A binder for this site on the sulfur carrier protein ThiS from Eubacteriales faced a mixed chemical surface. Its strands and adjoining loops placed hydrophobic side chains, which tend to favor burial, beside charged ones, which are costly to remove from water without a polar partner.

The target sequence was: MNIVLNGKELILAEGMSIENLIEQRGLRPDTIIVEHNLQVVKRERWSSILLKENDQLEILRFVGGG

The starting binder was a nanobody (VHH) with the sequence: EVQLVESGGGLVQPGGSLTLSCAASGSISSFKVTAWYRQAPGKKRELVAGILRSDYPFYMDSVKGRFTISRDNAKNSVYLQMNSLRAEDTAVYYCAAGSGSSEDIEEVWDYWGQGTLVTVSS

Predicted complex (target, then binder):
Amino acid sequence: MNIVLNGKELILAEGMSIENLIEQRGLRPDTIIVEHNLQVVKRERWSSILLKENDQLEILRFVGGG
Amino acid sequence: EVQLVESGGGLVQPGGSLTLSCAASGSISSFKVTAWYRQAPGKKRELVAGILRSDYPFYMDSVKGRFTISRDNAKNSVYLQMNSLRAEDTAVYYCAAGSGSSEDIEEVWDYWGQGTLVTVSS
Repeated sequence: MNIVLNGKELILAEGMSIENLIEQRGLRPDTIIVEHNLQVVKRERWSSILLKENDQLEILRFVGGG
Repeated sequence: EVQLVESGGGLVQPGGSLTLSCAASGSISSFKVTAWYRQAPGKKRELVAGILRSDYPFYMDSVKGRFTISRDNAKNSVYLQMNSLRAEDTAVYYCAAGSGSSEDIEEVWDYWGQGTLVTVSS
């Protein structure tokens, strides 16, 4: 399936959750904020949200000024 | 070019309150995120709180329930209401603004303020 992540098209395996994508990217959950189709989704919901064709995903990462 | 100017810092007793302001010289609503950082003496600068352009606020665990971030787009300003202040909240507080995250999911802060000192001491 094809999604848009931070404005760029990305091809994913079918049945991937937001949590699966975050783990695949090696992102630390406590450093990011996720918007799925213009709505912020909290960490506890990431495993229950399956990505669909043409979903828009924004991942914002905040690690500090270092 | 945007300039960020913090104000509202000062000396306060433990348990007290302060309101920090971050005034922008340009449109604050053009940034995807505006945030407060702080740096205590001898420590690394750390995120305190932020607010997305959609008005979604987020906080470090250590300040949740005590600090509230808000934005007033008409005044081009972001505020940090700090309540129940503790000695460990003593730091220089910085305002930052950015477009959010790059294609590679890296933190992007386009502008930083000069900082305002908060001292929590009896």

All structures and changes in binding described here were computed, not measured. Residues are numbered sequentially along each chain, without an antibody numbering scheme, and CDR1 to CDR3 are the binder's variable loops. Each variant was made from, and compared with, the best design up to that point, called the baseline.

The edit I105V shortened a CDR3 isoleucine that rested against target Leu27 and Ile59. The computed verdict was a loss in binding. No reliable pose emerged, so the contacts of valine were unknown. One carbon fewer may have left this hydrophobic patch underfilled, and the starting design remained the baseline.

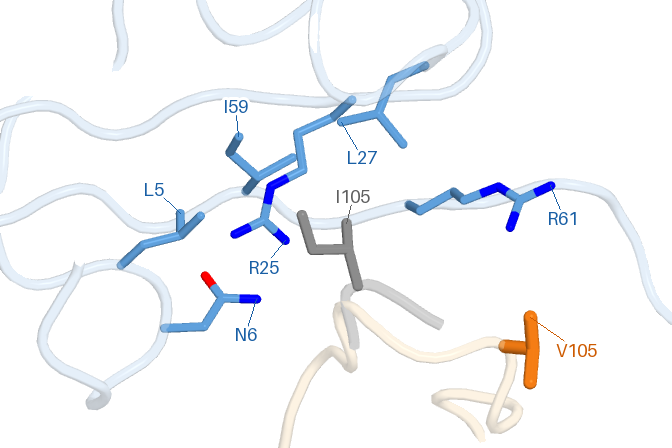
I105V laid onto the earlier design's pose, with the old side chain in gray, the new one in orange and target residues, including Leu27, Ile59 and Arg61, in blue. Here and below, any dashes link polar atoms that lie close in one sampled model; a bond that most other predictions lack is treated as absent in the text.

S101R replaced a CDR3 serine that hydrogen-bonded to the backbone of target Ile59 and lay against Leu60. Carrying this edit, the binder was predicted to bind less well than the baseline. It could not be placed on the target with confidence. Arginine may have been too large for a position so close to the target backbone, and serine was retained.

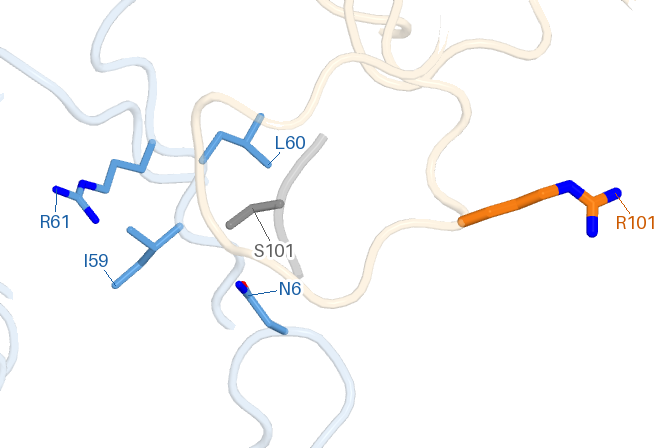
S101R laid onto the earlier design's pose, near target Asn6, Ile59, Leu60 and Arg61.

L52T and E107T were made together. In CDR2, Leu52 had contacted target Glu35 and Leu60, while in CDR3, Glu107 had leaned on target Phe62. Predicted binding was, tentatively, reduced, and the pair was dropped. Threonine's shorter reach could have mattered at either position, but there was no dependable pose and the two effects could not be separated.

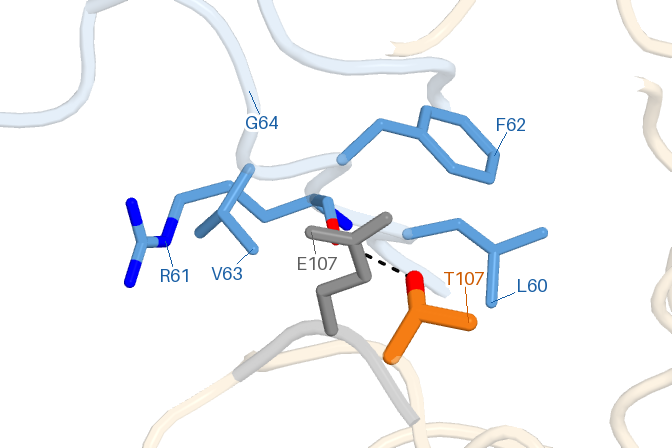
E107T beside the target segment from Leu60 to Gly64.

E107I changed only the glutamate that lay against target Phe62. According to the prediction, it probably impaired binding, and it was not kept. Again the pose was uncertain. Added hydrophobicity was evidently not enough beside this aromatic ring; isoleucine, like threonine, branches close to the backbone and may have fitted less well than flexible glutamate.

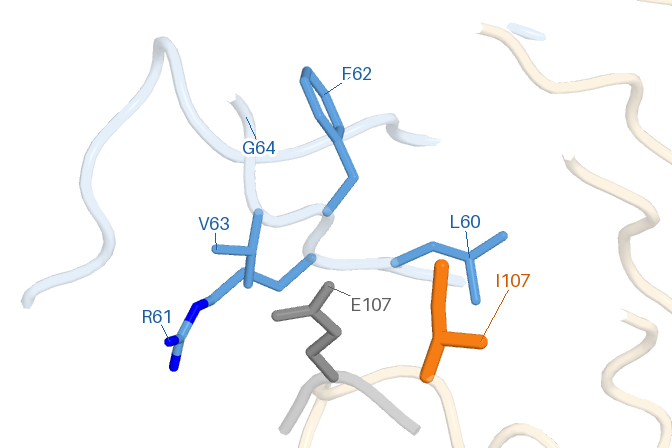
E107I with target Arg61, Phe62 and Val63 among the residues shown.

S54I altered a CDR2 serine that only grazed target Glu35. With this edit, the binder likely ranked above the baseline in predicted binding. Ile54 packed against target Glu35 and Leu38, suggesting that it covered surface beyond the reach of serine, perhaps including the nonpolar stem of the glutamate. The edit was carried forward.

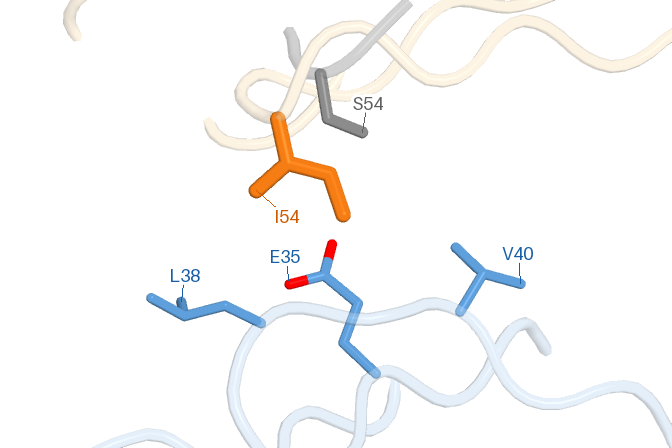
S54I near target Glu35, Leu38 and Val40.

S102E placed a charge in CDR3, where Ser102 brushed target Asn6 and Lys8. The modelled verdict was neutral, leaving the baseline as it was. Glu102 made only glancing contact with target Asn6, Gly7 and Lys8. No salt bridge to the lysine appeared, and the carboxylate presumably stayed mostly in water.

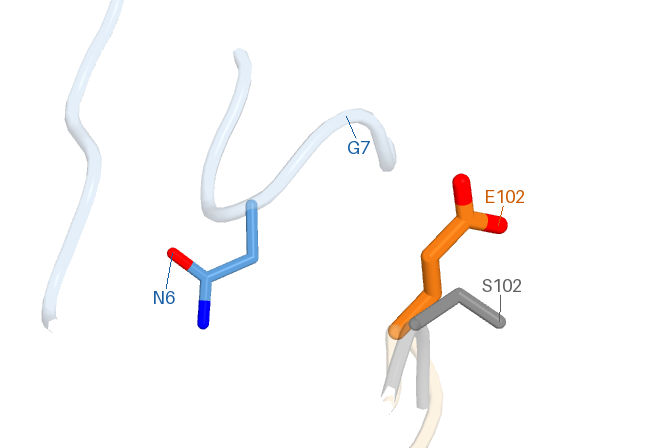
S102E beside target Asn6 and Gly7.

W109M exchanged a CDR3 tryptophan that rested on target Phe62 for a slimmer, flexible side chain. The binder carrying it was improved in predicted binding and became the baseline. Met109 itself made no persistent target contact, but the pose shifted. Framework Met60 now met target Phe62, while binder Glu103 formed a backbone-to-backbone hydrogen bond with target Arg61 and binder Asp104 formed a salt bridge with it. In exchange, binder Leu52 lost its packing against target Glu35, and binder Ile105 left target Leu27 and Ile59. The benefit therefore seemed indirect, as though removing the bulky ring let the nanobody settle differently.

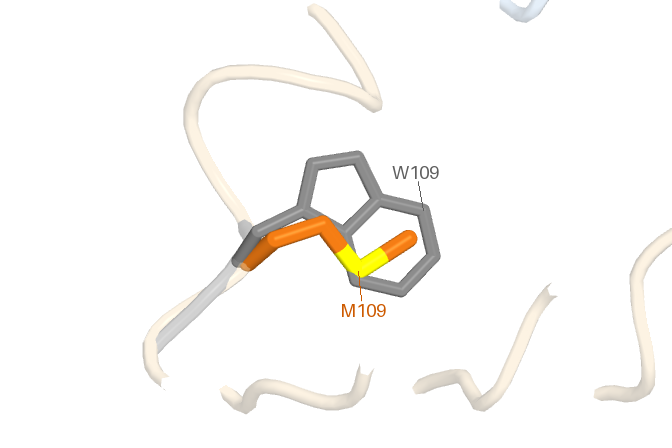
W109M with the old binder laid onto the new pose and no target residue near enough to be drawn.

I54Y put an aromatic ring in place of the CDR2 isoleucine, which now contacted target Glu35 and Gln39. Computed binding after the edit appeared reduced, so isoleucine stayed. Tyr54 merely skimmed target Leu38. Together with the serine comparison, this suggested a preference for compact nonpolar bulk over size alone.

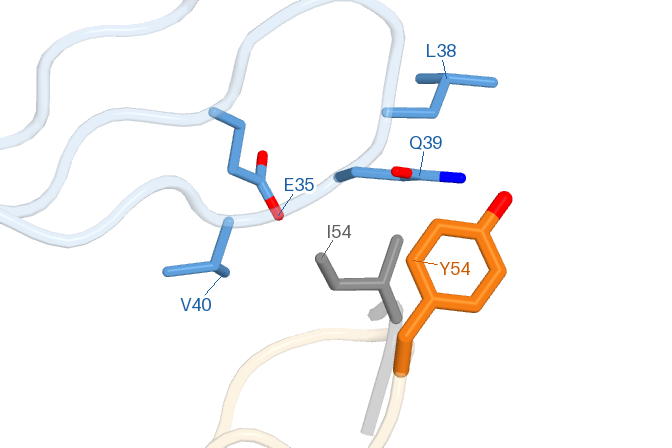
I54Y among target Glu35, Leu38, Gln39 and Val40.

Y56N replaced the CDR2 tyrosine lying against target Val40 with a small amide. In the model, this probably impaired binding by a large margin, and it was discarded. Asn56 still packed against Val40, so a change of partner did not explain the loss. A small polar group may simply have shielded the valine much less effectively than a broad ring.

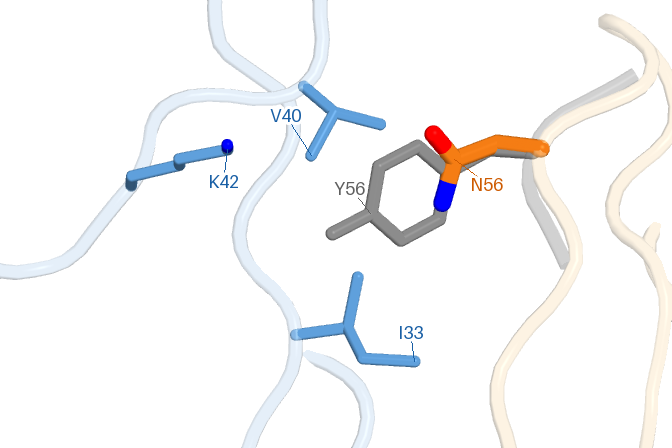
Y56N near target Ile33, Val40 and Lys42.

L52I and D104E combined two conservative edits. Binder Leu52 lightly touched target Ile33, Glu35, Val40 and Leu60, and binder Asp104 held the salt bridge to target Arg61. With both edits, the binder likely ranked below the baseline in predicted affinity, and neither was kept. Ile52 packed against target Ile33 and Val40, while Glu104 preserved the bridge and also lay against Arg61. Binder Arg53 gained a salt bridge to target Glu35 and binder Ser101 a hydrogen bond to target Glu58, although binder Ile54 lost its packing on Glu35. The contacts did not readily explain the outcome, nor could it be assigned to either edit.

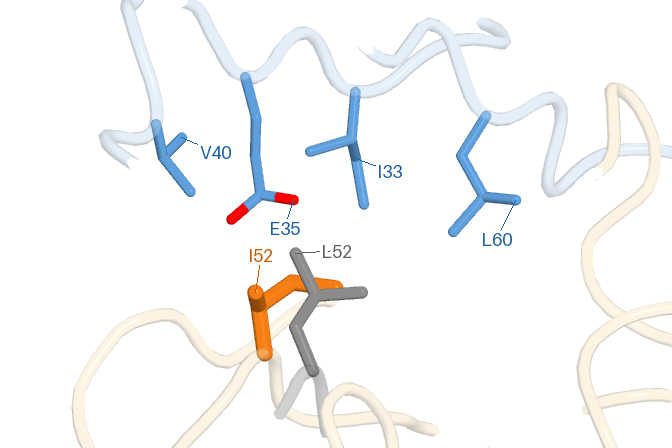
L52I among target Ile33, Glu35, Val40 and Leu60.

E103L removed a CDR3 charge that paired with target Arg25, at a residue whose backbone bonded to that of target Arg61. The predicted verdict was a gain, and the edit entered the baseline. Leu103 kept the backbone bond and packed against target Ile59 and Arg61. Nonpolar burial plausibly outweighed the lost salt bridge, since the attraction between charges is partly offset by the cost of dehydrating them.

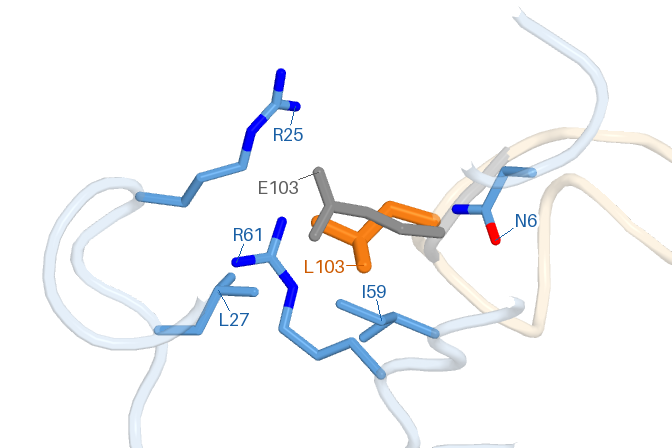
E103L near target Arg25, Leu27, Ile59 and Arg61.

S102P constrained the CDR3 backbone at a serine in faint contact with target Asn6 and Leu60. Carrying proline, the binder was essentially unchanged in modelled binding, and the edit was not adopted. The same faint contacts remained. As with glutamate earlier, the side chain at this position seemed to matter little.

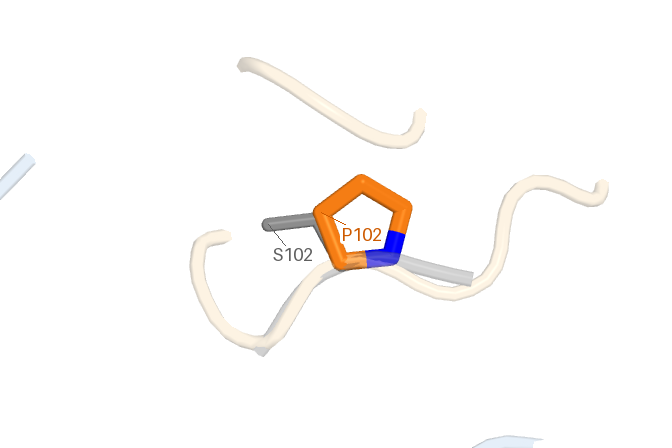
S102P, with no target residue close enough to be shown.

K32R changed the CDR1 lysine that formed a salt bridge with target Glu58. Binding was tentatively predicted to improve, and arginine was carried forward. Arg32 retained the bridge and added hydrogen bonds to target Asn6 and the backbone of target Ile59, while binder Leu52 regained its packing against target Glu35. The flat guanidinium group, with donors pointing in several directions, probably engaged partners that lysine could not reach at once.

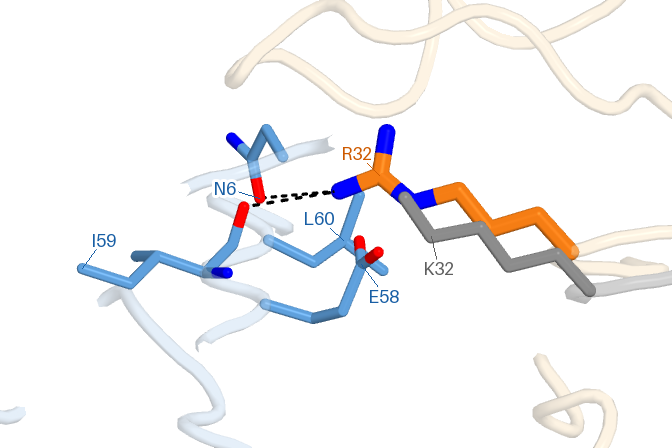
K32R with target Asn6, Glu58, Ile59 and Leu60.

S101N and S102E altered adjacent CDR3 serines, both in marginal contact with target Asn6 and the second also with target Ile59. Together they probably improved binding in the model, and the variant became the baseline. Asn101 still only brushed Asn6, Glu102 grazed target Asn6, Ile59 and Leu60, and binder Leu103 lost a contact with target Leu27. These contacts did not account for the gain. S102E alone had been neutral, but before the pose shifted, so the credit could not go to S101N alone.

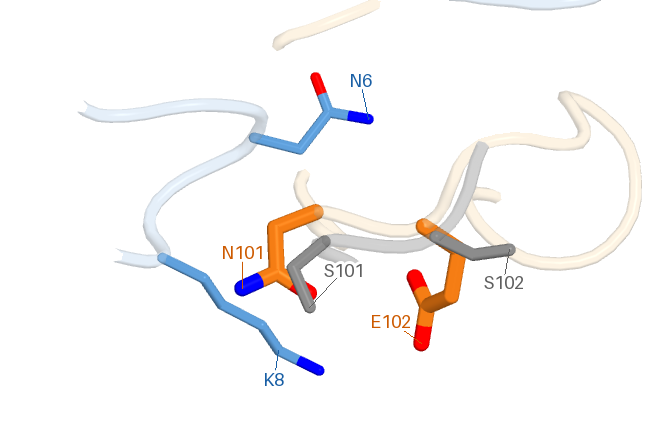
S101N and S102E near target Asn6 and Lys8.

L103E restored glutamate where the CDR3 leucine lay against target Ile59 and Arg61. With this reversal, the binder likely fell below the baseline in computed binding, and leucine was retained. Glu103 recovered the salt bridge to target Arg25, touched target Leu27 and kept its backbone bond to Arg61. These apparently did not repay the lost packing, in agreement with the earlier edit in the opposite direction.

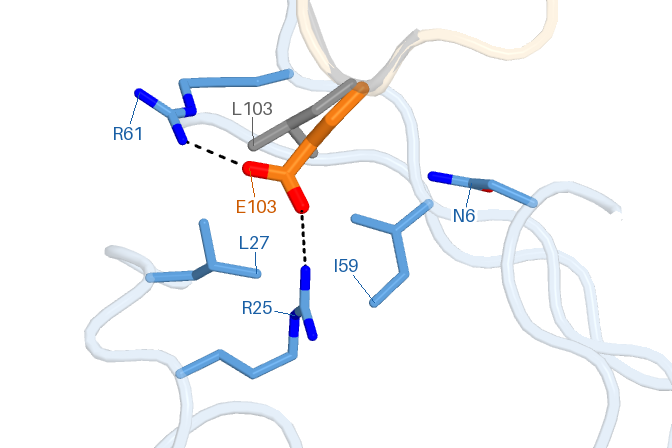
L103E among target Arg25, Leu27, Ile59 and Arg61.

Y56L substituted an aliphatic side chain for the CDR2 tyrosine, which by now spanned target Ile33, Val40 and Lys42. The computed verdict was a loss, and tyrosine stayed. Leu56 reached only Val40. Binder Leu52 gained packing against target Ile33, but both it and binder Ile54 lost theirs against target Glu35. Considered alongside Y56N, this suggested that hydrophobicity supplied only part of what the broad ring offered.

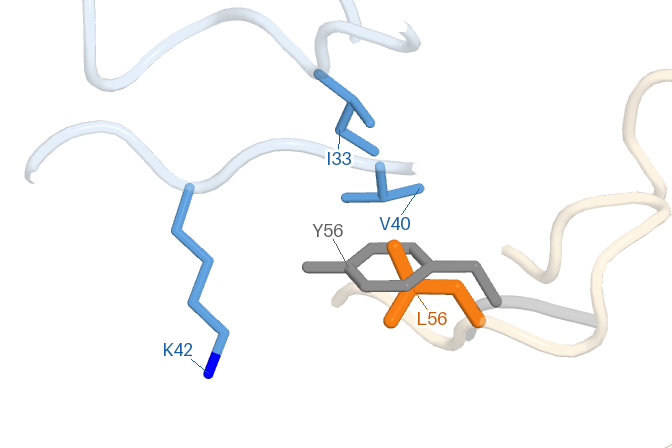
Y56L beside target Ile33, Val40 and Lys42.

I105F enlarged the CDR3 isoleucine that sat against target Leu60, Arg61 and Phe62 and shared a backbone hydrogen bond with Arg61. Carrying phenylalanine, the binder was predicted to be severely impaired relative to the baseline, which was kept. Phe105 preserved the backbone bond and the contacts with Leu60 and Phe62 but no longer packed against Arg61. Binder Leu52 also lost contact with target Glu35, and binder Tyr56 with target Ile33. The ring may have wedged the surfaces apart, whereas valine, tested before the pose shifted, may have been too small.

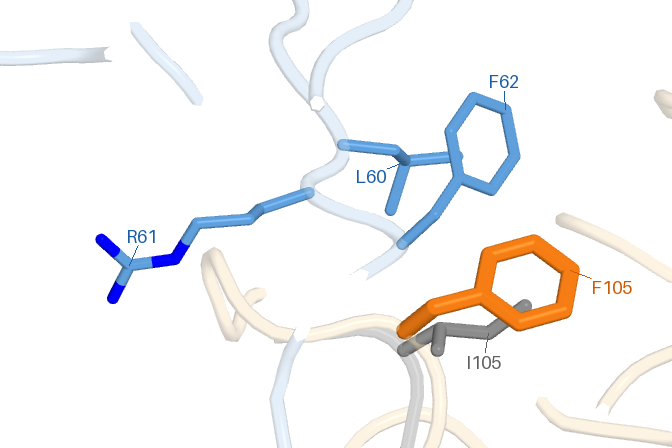
I105F with target Leu60, Arg61 and Phe62.

D104S replaced the CDR3 aspartate that formed a salt bridge with target Arg61. Predicted binding after this edit was, tentatively, reduced, and aspartate was retained. Ser104 still hydrogen-bonded to Arg61, but a neutral hydroxyl presumably complemented the positive charge less well than a carboxylate.

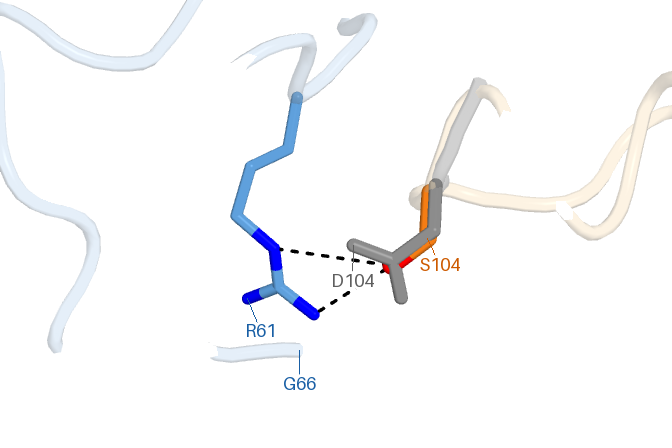
D104S near target Arg61 and Gly66.

The best design overall was the baseline established by S101N and S102E, which also carried S54I, W109M, E103L and K32R. It ranked far above the starting nanobody in predicted binding, and its interface was modelled with confidence.

Its sequence was: EVQLVESGGGLVQPGGSLTLSCAASGSISSFRVTAWYRQAPGKKRELVAGILRIDYPFYMDSVKGRFTISRDNAKNSVYLQMNSLRAEDTAVYYCAAGSGNELDIEEVMDYWGQGTLVTVSS

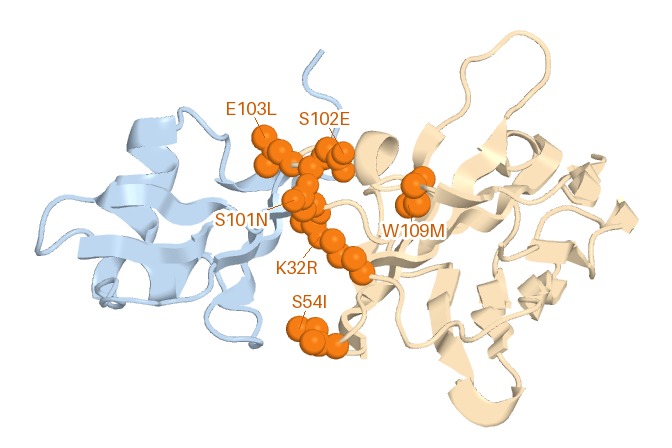
The whole final complex, with the target in pale blue, the binder in pale orange and the side chains that differ from the start as orange spheres.

Taken together, the predictions favored a binder that gripped the target from Glu58 to Phe62. In CDR3, Leu103 and Ile105 combined aliphatic packing with backbone hydrogen bonds to target Arg61, and Asp104 between them answered its charge. In CDR1, Arg32 joined a salt bridge with target Glu58 to a hydrogen bond with the Ile59 backbone. CDR2 covered the adjoining surface, with Leu52 and the compact Ile54 on target Glu35 and the broad ring of Tyr56 across target Ile33, Val40 and Lys42. Binder Leu47, Phe58 and Met60, which were never varied, provided nonpolar packing around target Phe62. The predictions also preferred methionine to tryptophan at binder position 109, and favored Asn101 with Glu102 as a pair, although position 102 alone was tolerant.

The changes most strongly disfavored in the binder were a small polar residue at 56 and an aromatic ring at 105. The predictions also argued against leucine at 56, valine at 105, tyrosine at 54, arginine at 101, glutamate at 103, serine at 104 and isoleucine at 107, as well as both paired edits that replaced Leu52. Overall, they favored nonpolar side chains closely matched in size to their sites, with charges placed to meet target Glu58 and Arg61.